The target is a pyridoxal phosphate-dependent enzyme with the class III aminotransferase fold, from Gammaproteobacteria.

Target sequence: ANIKRIEQQLSQYLTPLSQLDYVADVRVLGAIGVVELTFNVDMKTLQQQFVDRGIWIRPFGKLVYVMPPYVITQQKLSDLLEQLVDVVKTLQGAH

The binder is an antibody Fv, starting from: VH: QVQLQQPGSELVRPGASVKLSCKASGYTIINLLIHWVKQRPGQGLEWIGNIRPVKGKTNYNEKFKRKATLTVDTSSNTAYMELSSLTSEDSAVYFCTVLSRDYWGQGTSVTVSS VL: DVVMTQTPLSLPVSLGDQASISCRSSQSFEKSYTLAWFHWYLQKPGQSPKLLIYKASELASGVPDRFSGSGSGTDFTLKISRVEAEDLGVYFCSQDLKNPITFGGGTKLEIK

In silico complex, binder last:
């Protein structure tokens, strides 16, 4: 049940990122989201917004894994995903 | 700094096909998401579809799925849209654009005339 | 498909007038993350469309502060506090939250 909610929230927030030309793909499987960029990730910039939650974001080349803890509340996850969307949208200027 | 270069006009006969070009400069097209937009006088803007060359993926507006075919030639850094079975309804200006960056070609005016 | 309905279709003004353009969406944009995908474009005569306002209310680079955007849910408004000649053209609202990307039908801002 909690995993299904998390999957739905990840899909709602992350899927529209595929409209950005520098976001090559978005994939969501259970409580794991993957944002694939067209360039290698500078995770210091992304992780500054999630310092208290940084353990669930894992960079891997052009991939950003988004793995929130299973216990995260709906509101807390929504707040963090809004910040992630904002940060990803700001990457346009660098690339 | 992406520039998208489109030819100004095309005159074509009904029933024929036309292949419109969109040459990118200032950036490699393989890493762009190229959209195509139709504008008829009095009808505003209609999204036709897009192509993401790095993934080989296209998405079409269902309205245009049997009308338009999107391709990219990465060696010439050029996107193409082929319009088939042309009718007077296809007379319009067609833009290529990288919407997320607000880069637009100047548009190609297609006139379908007997 | 997300339907975007603009009113009015034509807006004749005198220079210096205030102008207000409405866009109603069949998709609700109530959450901040959905608002990120609602935009306004201006197409001046003979030109390609250009982004004017993104995220419903943020001015694009180089856009003067006499322009403003507001709204949430299904109702959005673009306002120009004092119309100048360079503002004439066709205004489109748009969404790219969902494919197909859709635009409003346009509002032509023109001199009386």
């Amino acid at each position: 049940a909690n995993i299904k909610r998390i999957e739905q929230q990840l899909s709602q927030y992350l899927t529209p990122l595929s409209q950005l030309d520098y976001v090559a793909d978005v994939r969501v499987l259970g409580a794991i989201g993957v944002v694939e960029l067209t360039f290698n990730v500078d995770m210091k910039t992304l992780q500054q917004q999630f310092v208290d939650r940084g353990i669930w974001i894992r960079p891997f080349g052009k991939l950003v894994y988004v793995m929130p803890p299973y216990v995260i509340t709906q509101q807390k996850l929504s707040d963090l995903l809004e910040q992630l969307v904002d940060v990803v949208k700001t990457l346009q200027g660098a690339h | 700094q992406v520039q998208l270069q489109q030819p100004g006009s095309e005159l074509v006969r009904p029933g024929a096909s036309v292949k419109l070009s969109c040459k990118a400069s200032g950036y490699t097209i393989i890493n762009l998401l190229i959209h195509w937009v139709k504008q008829r006088p009095g009808q505003g803007l209609e999204w036709i579809g897009n192509i993401r060359p790095v993934k080989g993926k296209t998405n079409y507006n269902e309205k245009f799925k049997r009308k338009a075919t999107l391709t990219v030639d990465t060696s010439s850094n050029t996107a193409y849209m082929e319009l088939s079975s042309l009718t007077s309804e296809d007379s319009a200006v067609y833009f290529c654009t990288v919407l997320s960056r607000d880069y637009w070609g100047q548009g190609t005016s297609v006139t379908v005339s007997s | 498909d997300v339907v975007m309905t603009q009113t009015p279709l034509s807006l004749p003004v005198s220079l210096g007038d205030q102008a207000s353009i409405s866009c109603r969406s069949s998709q609700s944009f109530e959450k901040s993350y959905t608002l990120a995908w609602f935009h306004w474009y201006l197409q001046k005569p003979g030109q390609s469309p250009k982004l004017l306002i993104y995220k419903a209310s943020e001015l694009a680079s180089g856009v003067p502060d006499r322009f403003s955007g507001s709204g949430s849910g299904t109702d959005f408004t673009l306002k120009i506090s004092r119309v100048e000649a360079e503002d004439l053209g066709v205004y489109f609202c748009s969404q790219d939250l969902k494919n197909p990307i859709t635009f409003g039908g346009g509002t032509k801002l023109e001199i009386k």

The site spans a helical stretch from Gln12 to Gln19, the loop around Asp21, neighboring strands carrying Asp25 and Glu36, and a helix from Glu82 to Gln92. Binder residues carry H: or L: for the heavy or light chain, target residues have no prefix, and numbering is sequential along each chain. All structures and outcomes here are computed predictions, untested by experiment.

## Variant 1

What happens with H:Y27K, H:H35K, L:K31Q and L:D96Y? H:Tyr27 hydrogen-bonds to the His95 backbone, H:His35 grazes Gln19, and L:Lys31 has no lasting contact. L:Asp96 meets Gln19 through packing and a backbone hydrogen bond.

Result: The variant is predicted to bind better and becomes the working design. H:Lys27 keeps the His95 bond, H:Lys35 bonds to Gln19, and H:Arg101 gains a bond to the Gln92 backbone, while L:Tyr96 only brushes the target. The added hydrogen bonds may explain the gain, though no edit is isolated.

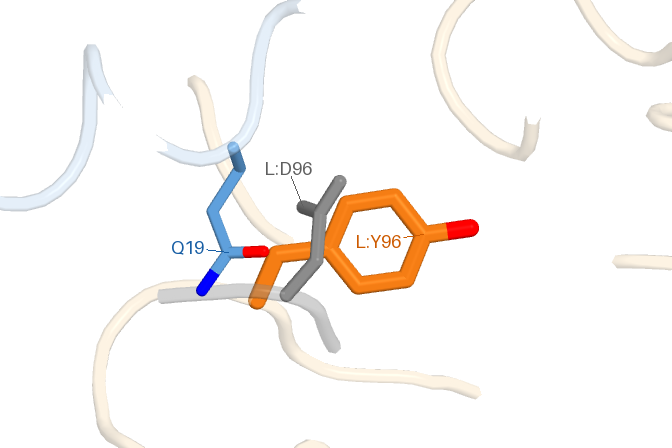
L:D96Y beside Gln19, with the old side chain gray, the new one orange and the target blue. Throughout, dashed lines are the polar contacts of just the one model drawn; the discussion ignores those that don't recur across predictions.

## Variant 2

How do L:T34A and L:W37F fare? L:Thr34 makes no stable contact, while the framework residue L:Trp37 rests against Pro16, Leu17, Leu20 and Lys89.

Result: The calculation favors the pair, and both edits carry forward. L:Phe37 packs only against Pro16, but L:Gln31 now bonds to Tyr13, and L:Tyr33 gains packing against Glu82 and Val85. A smaller ring may let CDR-L1 settle against the helices.

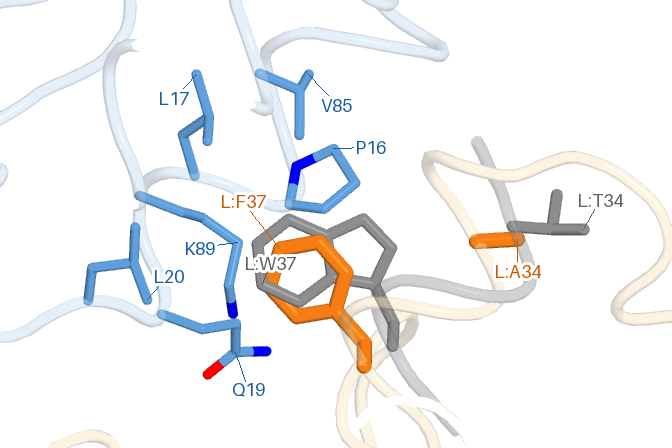
L:W37F and L:T34A, with Pro16, Leu17, Leu20 and Lys89.

## Variant 3

What about L:S32D, L:Y33G, L:L97I and L:I101V? L:Tyr33 lies across Gln12, Tyr13, Glu82 and Val85, and L:Leu97 against Pro16. L:Ser32 and L:Ile101 skim Glu82 and Gln19, respectively.

Result: This set underperforms in silico. L:Gly33 loses the ring's packing and its bond to Gln12, and L:Asp32 puts a negative charge near Glu82. Either could be responsible. L:Ile97 still meets Pro16, while L:Val101 has no stable contact.

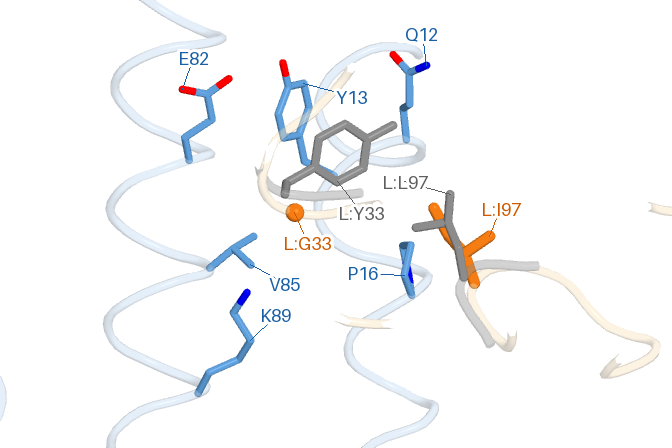
L:Y33G and L:L97I, with Gln12, Tyr13, Pro16, Glu82 and Val85.

## Variant 4

What follows from H:R52P, H:K55R and L:S32T? In CDR-H2, H:Arg52 hydrogen-bonds to the backbone of Ser18, Leu20, Asp21, Val23 and Ala24, and H:Lys55 forms a salt bridge with Glu36. L:Ser32 grazes Glu82.

Result: Predicted binding is far worse, and no reliable complex emerges. Proline cannot donate hydrogen bonds, so losing the arginine's network is a likely cause.

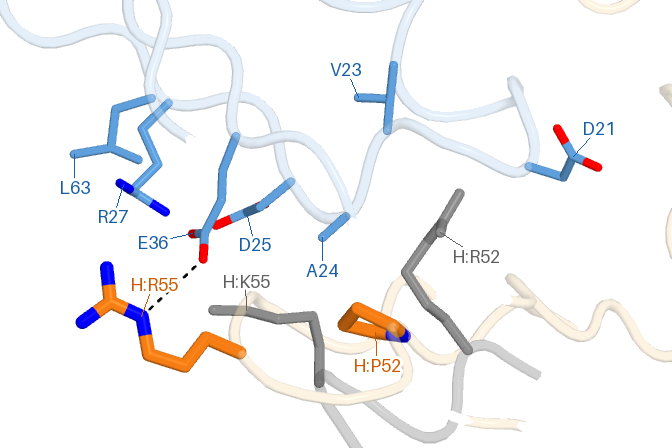
H:R52P and H:K55R, with Asp21, Val23, Ala24, Asp25 and Glu36.

## Variant 5

How does the design respond to H:R52W, H:V98K, H:R101L and L:Y33R? H:Arg52 holds the loop backbone, H:Val98 touches Asp21, H:Arg101 forms a salt bridge with Asp21, and L:Tyr33 spans both helices.

Result: The calculation strongly disfavors the variant and cannot place it with confidence. Removing two arginines from around the acidic loop plausibly hurts, but the four effects cannot be separated.

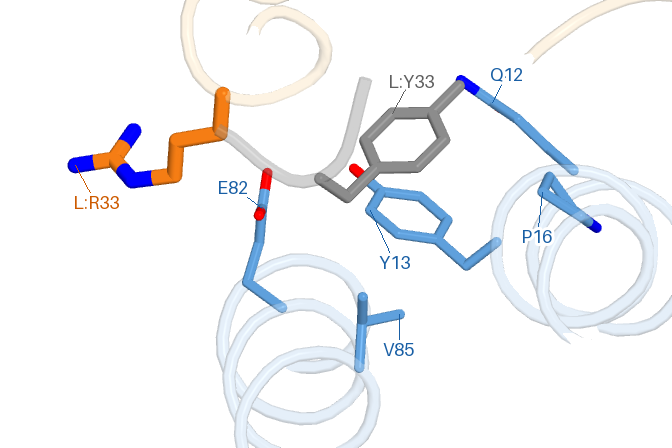
L:Y33R laid onto the working design's pose, with Gln12, Tyr13, Glu82 and Val85.

## Variant 6

What do H:V54F, H:V98H, L:Y33R and L:F37A do? H:Val54 brushes Ala24, H:Val98 meets Asp21, L:Tyr33 covers Tyr13 and Val85, and L:Phe37 rests on Pro16.

Result: They are predicted to impair binding severely, leaving the pose uncertain. Losing two aromatic rings from the helical patch may be the cause, as may crowding where the valines were.

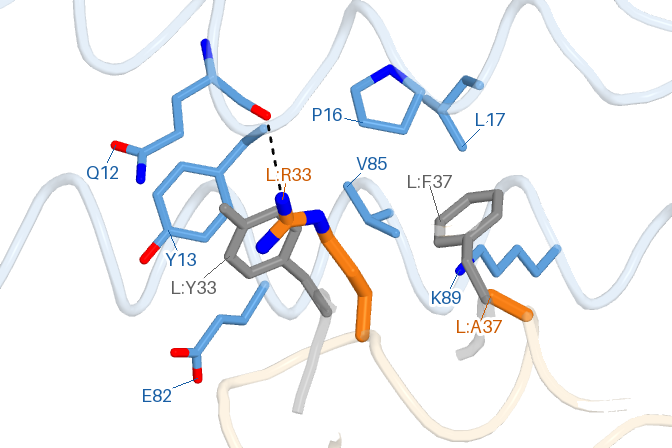
L:Y33R and L:F37A, with Tyr13, Pro16, Leu17 and Val85.

## Variant 7

What comes of H:R52K, L:Q31G and L:Y96D? H:Arg52 bonds along the loop and L:Gln31 to Tyr13. In the working design, L:Tyr96 now packs against Gln19 and bonds to it through its backbone.

Result: Predicted binding is about the same, so the working design stays. H:Lys52 retains backbone bonds to Ser18 and Val23, and L:Asp96 contacts Gln19 as tyrosine does. H:Ser100 loses its Asp21 bonds, while L:Ser32 gains one to Glu82. Lysine seems able to do part of arginine's job.

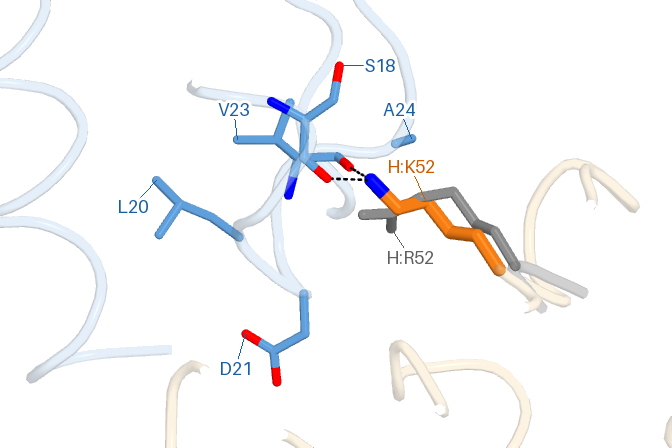
H:R52K, with Ser18, Leu20, Asp21, Val23 and Ala24.

## Variant 8

What if H:R52K comes with H:S100H and L:Y33N? H:Arg52 grips the loop backbone, H:Ser100 in CDR-H3 bonds to Asp21 and Gln92, and L:Tyr33 bridges the helices.

Result: The variant is predicted to bind worse. H:Lys52 and H:His100 both bond to the loop, but position H:100 loses its Gln92 bond. L:Asn33 keeps Glu82 and Val85 while giving up Gln12 and Tyr13. Since variant 7 tolerates the lysine, the other two edits are likelier causes.

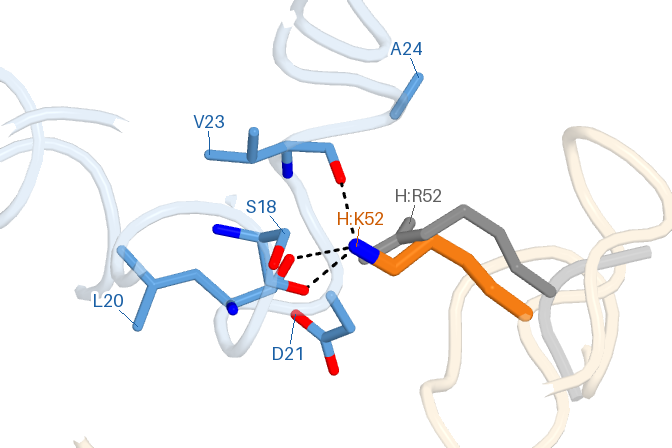
H:R52K beside Ser18, Leu20, Asp21 and Val23.

## Variant 9

How do H:S100M and L:N99D perform? H:Ser100 sits against Leu20 and bonds to Asp21, while L:Asn99 bonds to Gln19.

Result: The pair underperforms badly in silico, with no dependable pose. Methionine is bulkier and lacks serine's hydroxyl, and aspartate lacks asparagine's donor group, so either may break a polar contact.

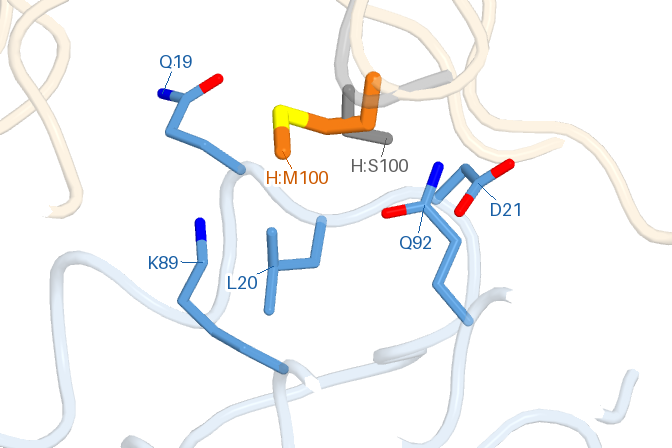
H:S100M, with Leu20, Asp21 and Gln92.

## Variant 10

What is the effect of H:R52G, H:S100R, H:R101G and L:L97F? The three original heavy-chain residues all bond to Asp21, and L:Leu97 touches Pro16.

Result: These edits are heavily disfavored by the calculation, and the binding geometry is unresolved. Replacing three partners of Asp21 at once probably dismantles the hold on the loop.

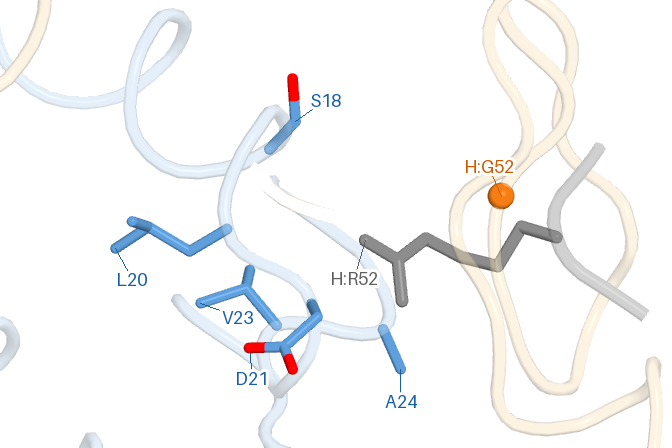
H:R52G, with Ser18, Leu20, Asp21, Val23 and Ala24.

## Variant 11

Where do L:A36P and L:F37E lead? L:Ala36 bonds to Lys89 through its backbone, and L:Phe37 lies on Pro16.

Result: The variant is predicted to bind far worse and has no trustworthy pose. Proline may distort the backbone near Lys89, and glutamate would bring charge to a largely nonpolar patch.

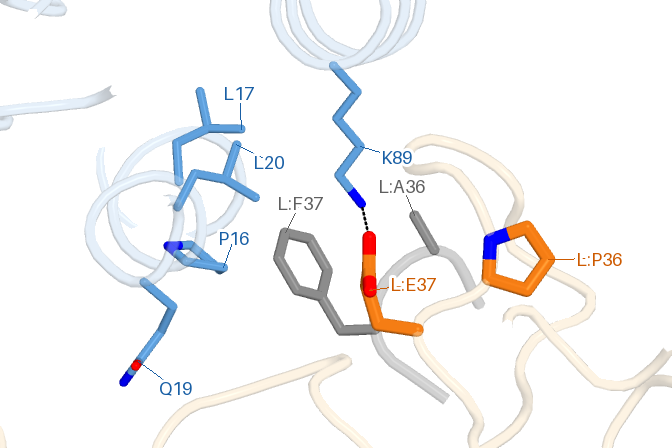
L:F37E and L:A36P, with Pro16, Leu17, Leu20 and Lys89.

## Variant 12

What happens with H:L32A, H:L33D, H:R101K and L:Y96W? H:Leu32 grazes Asp21, H:Leu33 packs against Gln19 and Asp21, and L:Tyr96 meets Gln19. H:Arg101 pairs with Asp21 and bonds to the Gln92 and His95 backbone.

Result: The set greatly underperforms in silico and cannot be reliably positioned. H:Asp33 might repel Asp21, and lysine may not reproduce arginine's several bonds.

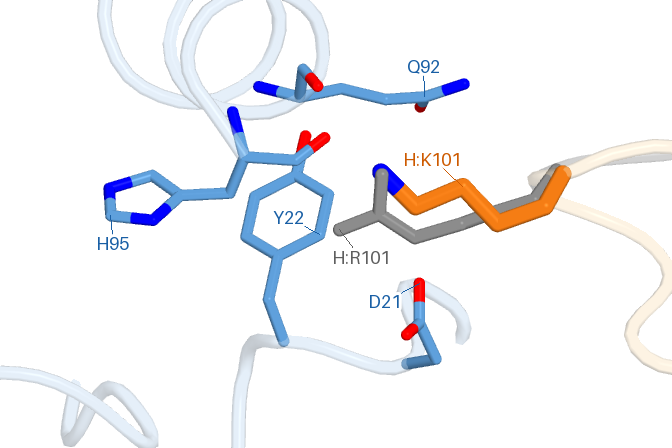
H:R101K laid onto the working design's pose, with Asp21, Tyr22, Gln92 and His95.

## Variant 13

How about H:R52K, H:K55R, L:Q31G and L:F37W? The existing residues contact the loop backbone, Glu36, Tyr13 and Pro16, respectively.

Result: The edits are predicted to impair binding sharply. Yet H:Arg55 adds a salt bridge to Asp25, and L:Trp37 regains its broad packing. H:Ser100 loses its Asp21 bonds, but it also does so in variant 7, so the contacts do not explain the drop. That variant tolerates H:R52K and L:Q31G, which points tentatively to H:K55R or L:F37W.

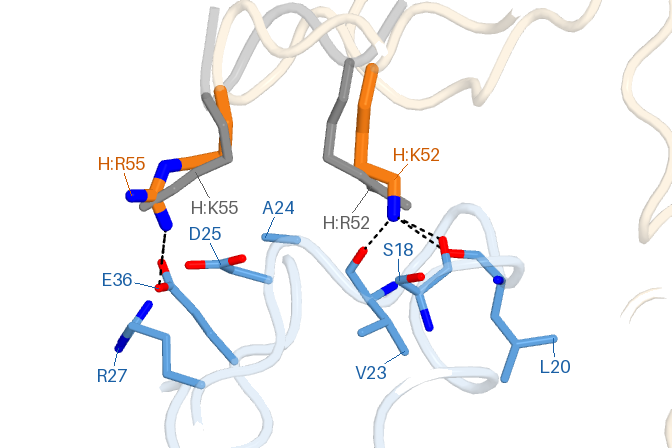
H:R52K and H:K55R, with Ser18, Val23, Asp25, Arg27 and Glu36.

## Variant 14

What do H:L33I and L:L97F bring? H:Leu33 lies against Gln19 and Asp21, and L:Leu97 against Pro16.

Result: The calculation strongly disfavors the pair, offering no firm pose to inspect. Both edits remain hydrophobic, so shape may be the problem, through either isoleucine's branching or phenylalanine's bulk.

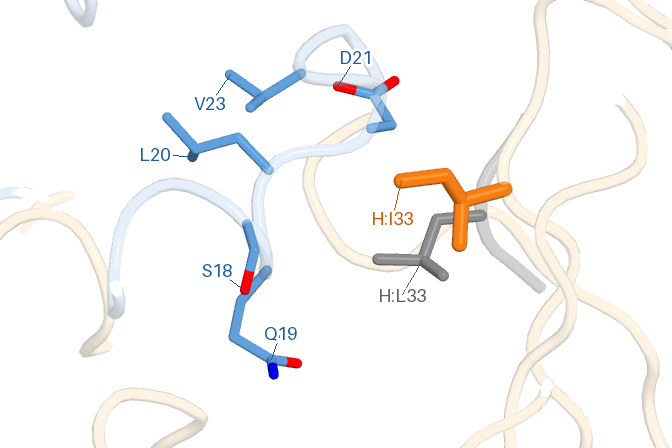
H:L33I, with Gln19, Leu20 and Asp21.

## Variant 15

How do L:Q31G, L:A36S and L:I101T fare? L:Gln31 bonds to Tyr13, L:Ala36 to Lys89, and L:Ile101 skims Gln19.

Result: This variant outperforms the working design in silico and replaces it. L:Ser36 keeps the Lys89 contacts, while L:Gly31 and L:Thr101 make little or no contact. Elsewhere, the L:Ser32 backbone bonds to Glu82, H:Lys27 gains a salt bridge with Asp21, and H:Arg52 loses its Ala24 bond but packs against Asp21. The benefit may be indirect, through small loop adjustments.

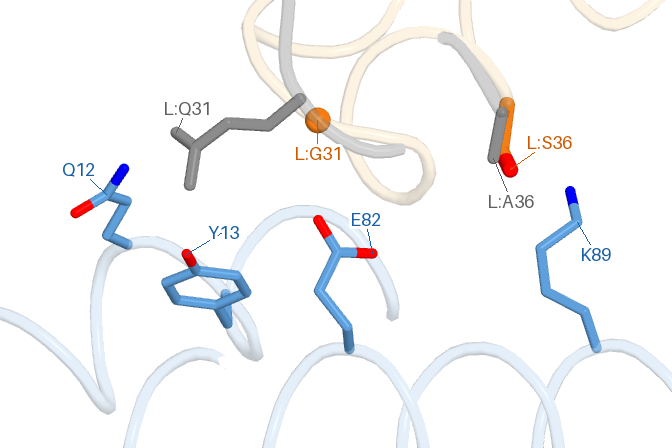
L:A36S and L:Q31G, with Gln12, Tyr13, Glu82 and Lys89.

## The final design

Variant 15 is the best overall, predicted to bind far better than the start and with a confidently modelled interface. It carries H:Y27K, H:H35K, L:K31G, L:T34A, L:A36S, L:W37F, L:D96Y and L:I101T.

Final sequence: VH: QVQLQQPGSELVRPGASVKLSCKASGKTIINLLIKWVKQRPGQGLEWIGNIRPVKGKTNYNEKFKRKATLTVDTSSNTAYMELSSLTSEDSAVYFCTVLSRDYWGQGTSVTVSS VL: DVVMTQTPLSLPVSLGDQASISCRSSQSFEGSYALSFFHWYLQKPGQSPKLLIYKASELASGVPDRFSGSGSGTDFTLKISRVEAEDLGVYFCSQYLKNPTTFGGGTKLEIK

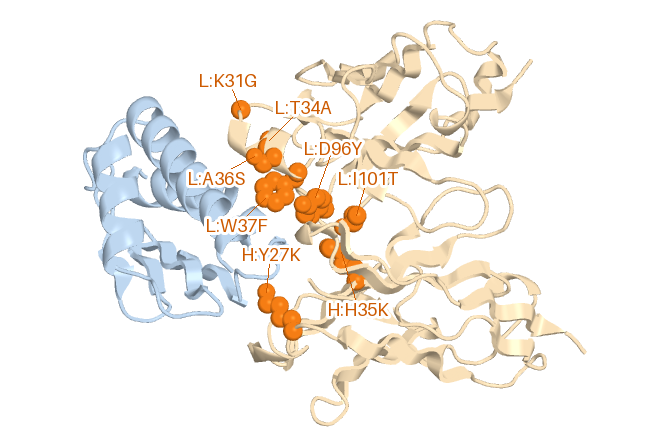
The final complex, with the target pale blue, the binder pale orange and side chains that differ from the start as orange spheres.

## What does this target want?

Around Gln19 and Asp21, the predictions favor hydrogen-bond donors and positive charge. H:Arg52 holds the loop backbone, with lysine tolerated in one combination. H:Arg101, H:Lys27 and the small H:Ser100 engage Asp21, H:Lys35 and L:Asn99 bond to Gln19, and nearby H:Lys55 pairs with Glu36.

On the helices, they favor tyrosine at L:33, phenylalanine over tryptophan at L:37, and alanine or serine at L:36. The favored designs also keep leucine at H:33 and L:97.

Disfavored variants strip out the arginines or aromatic rings, put acids near Asp21, Glu82 or Pro16, or add proline or bulk at contact positions. More contacts alone do not ensure better predicted binding. Because every variant combines edits, these preferences for individual positions remain inferences.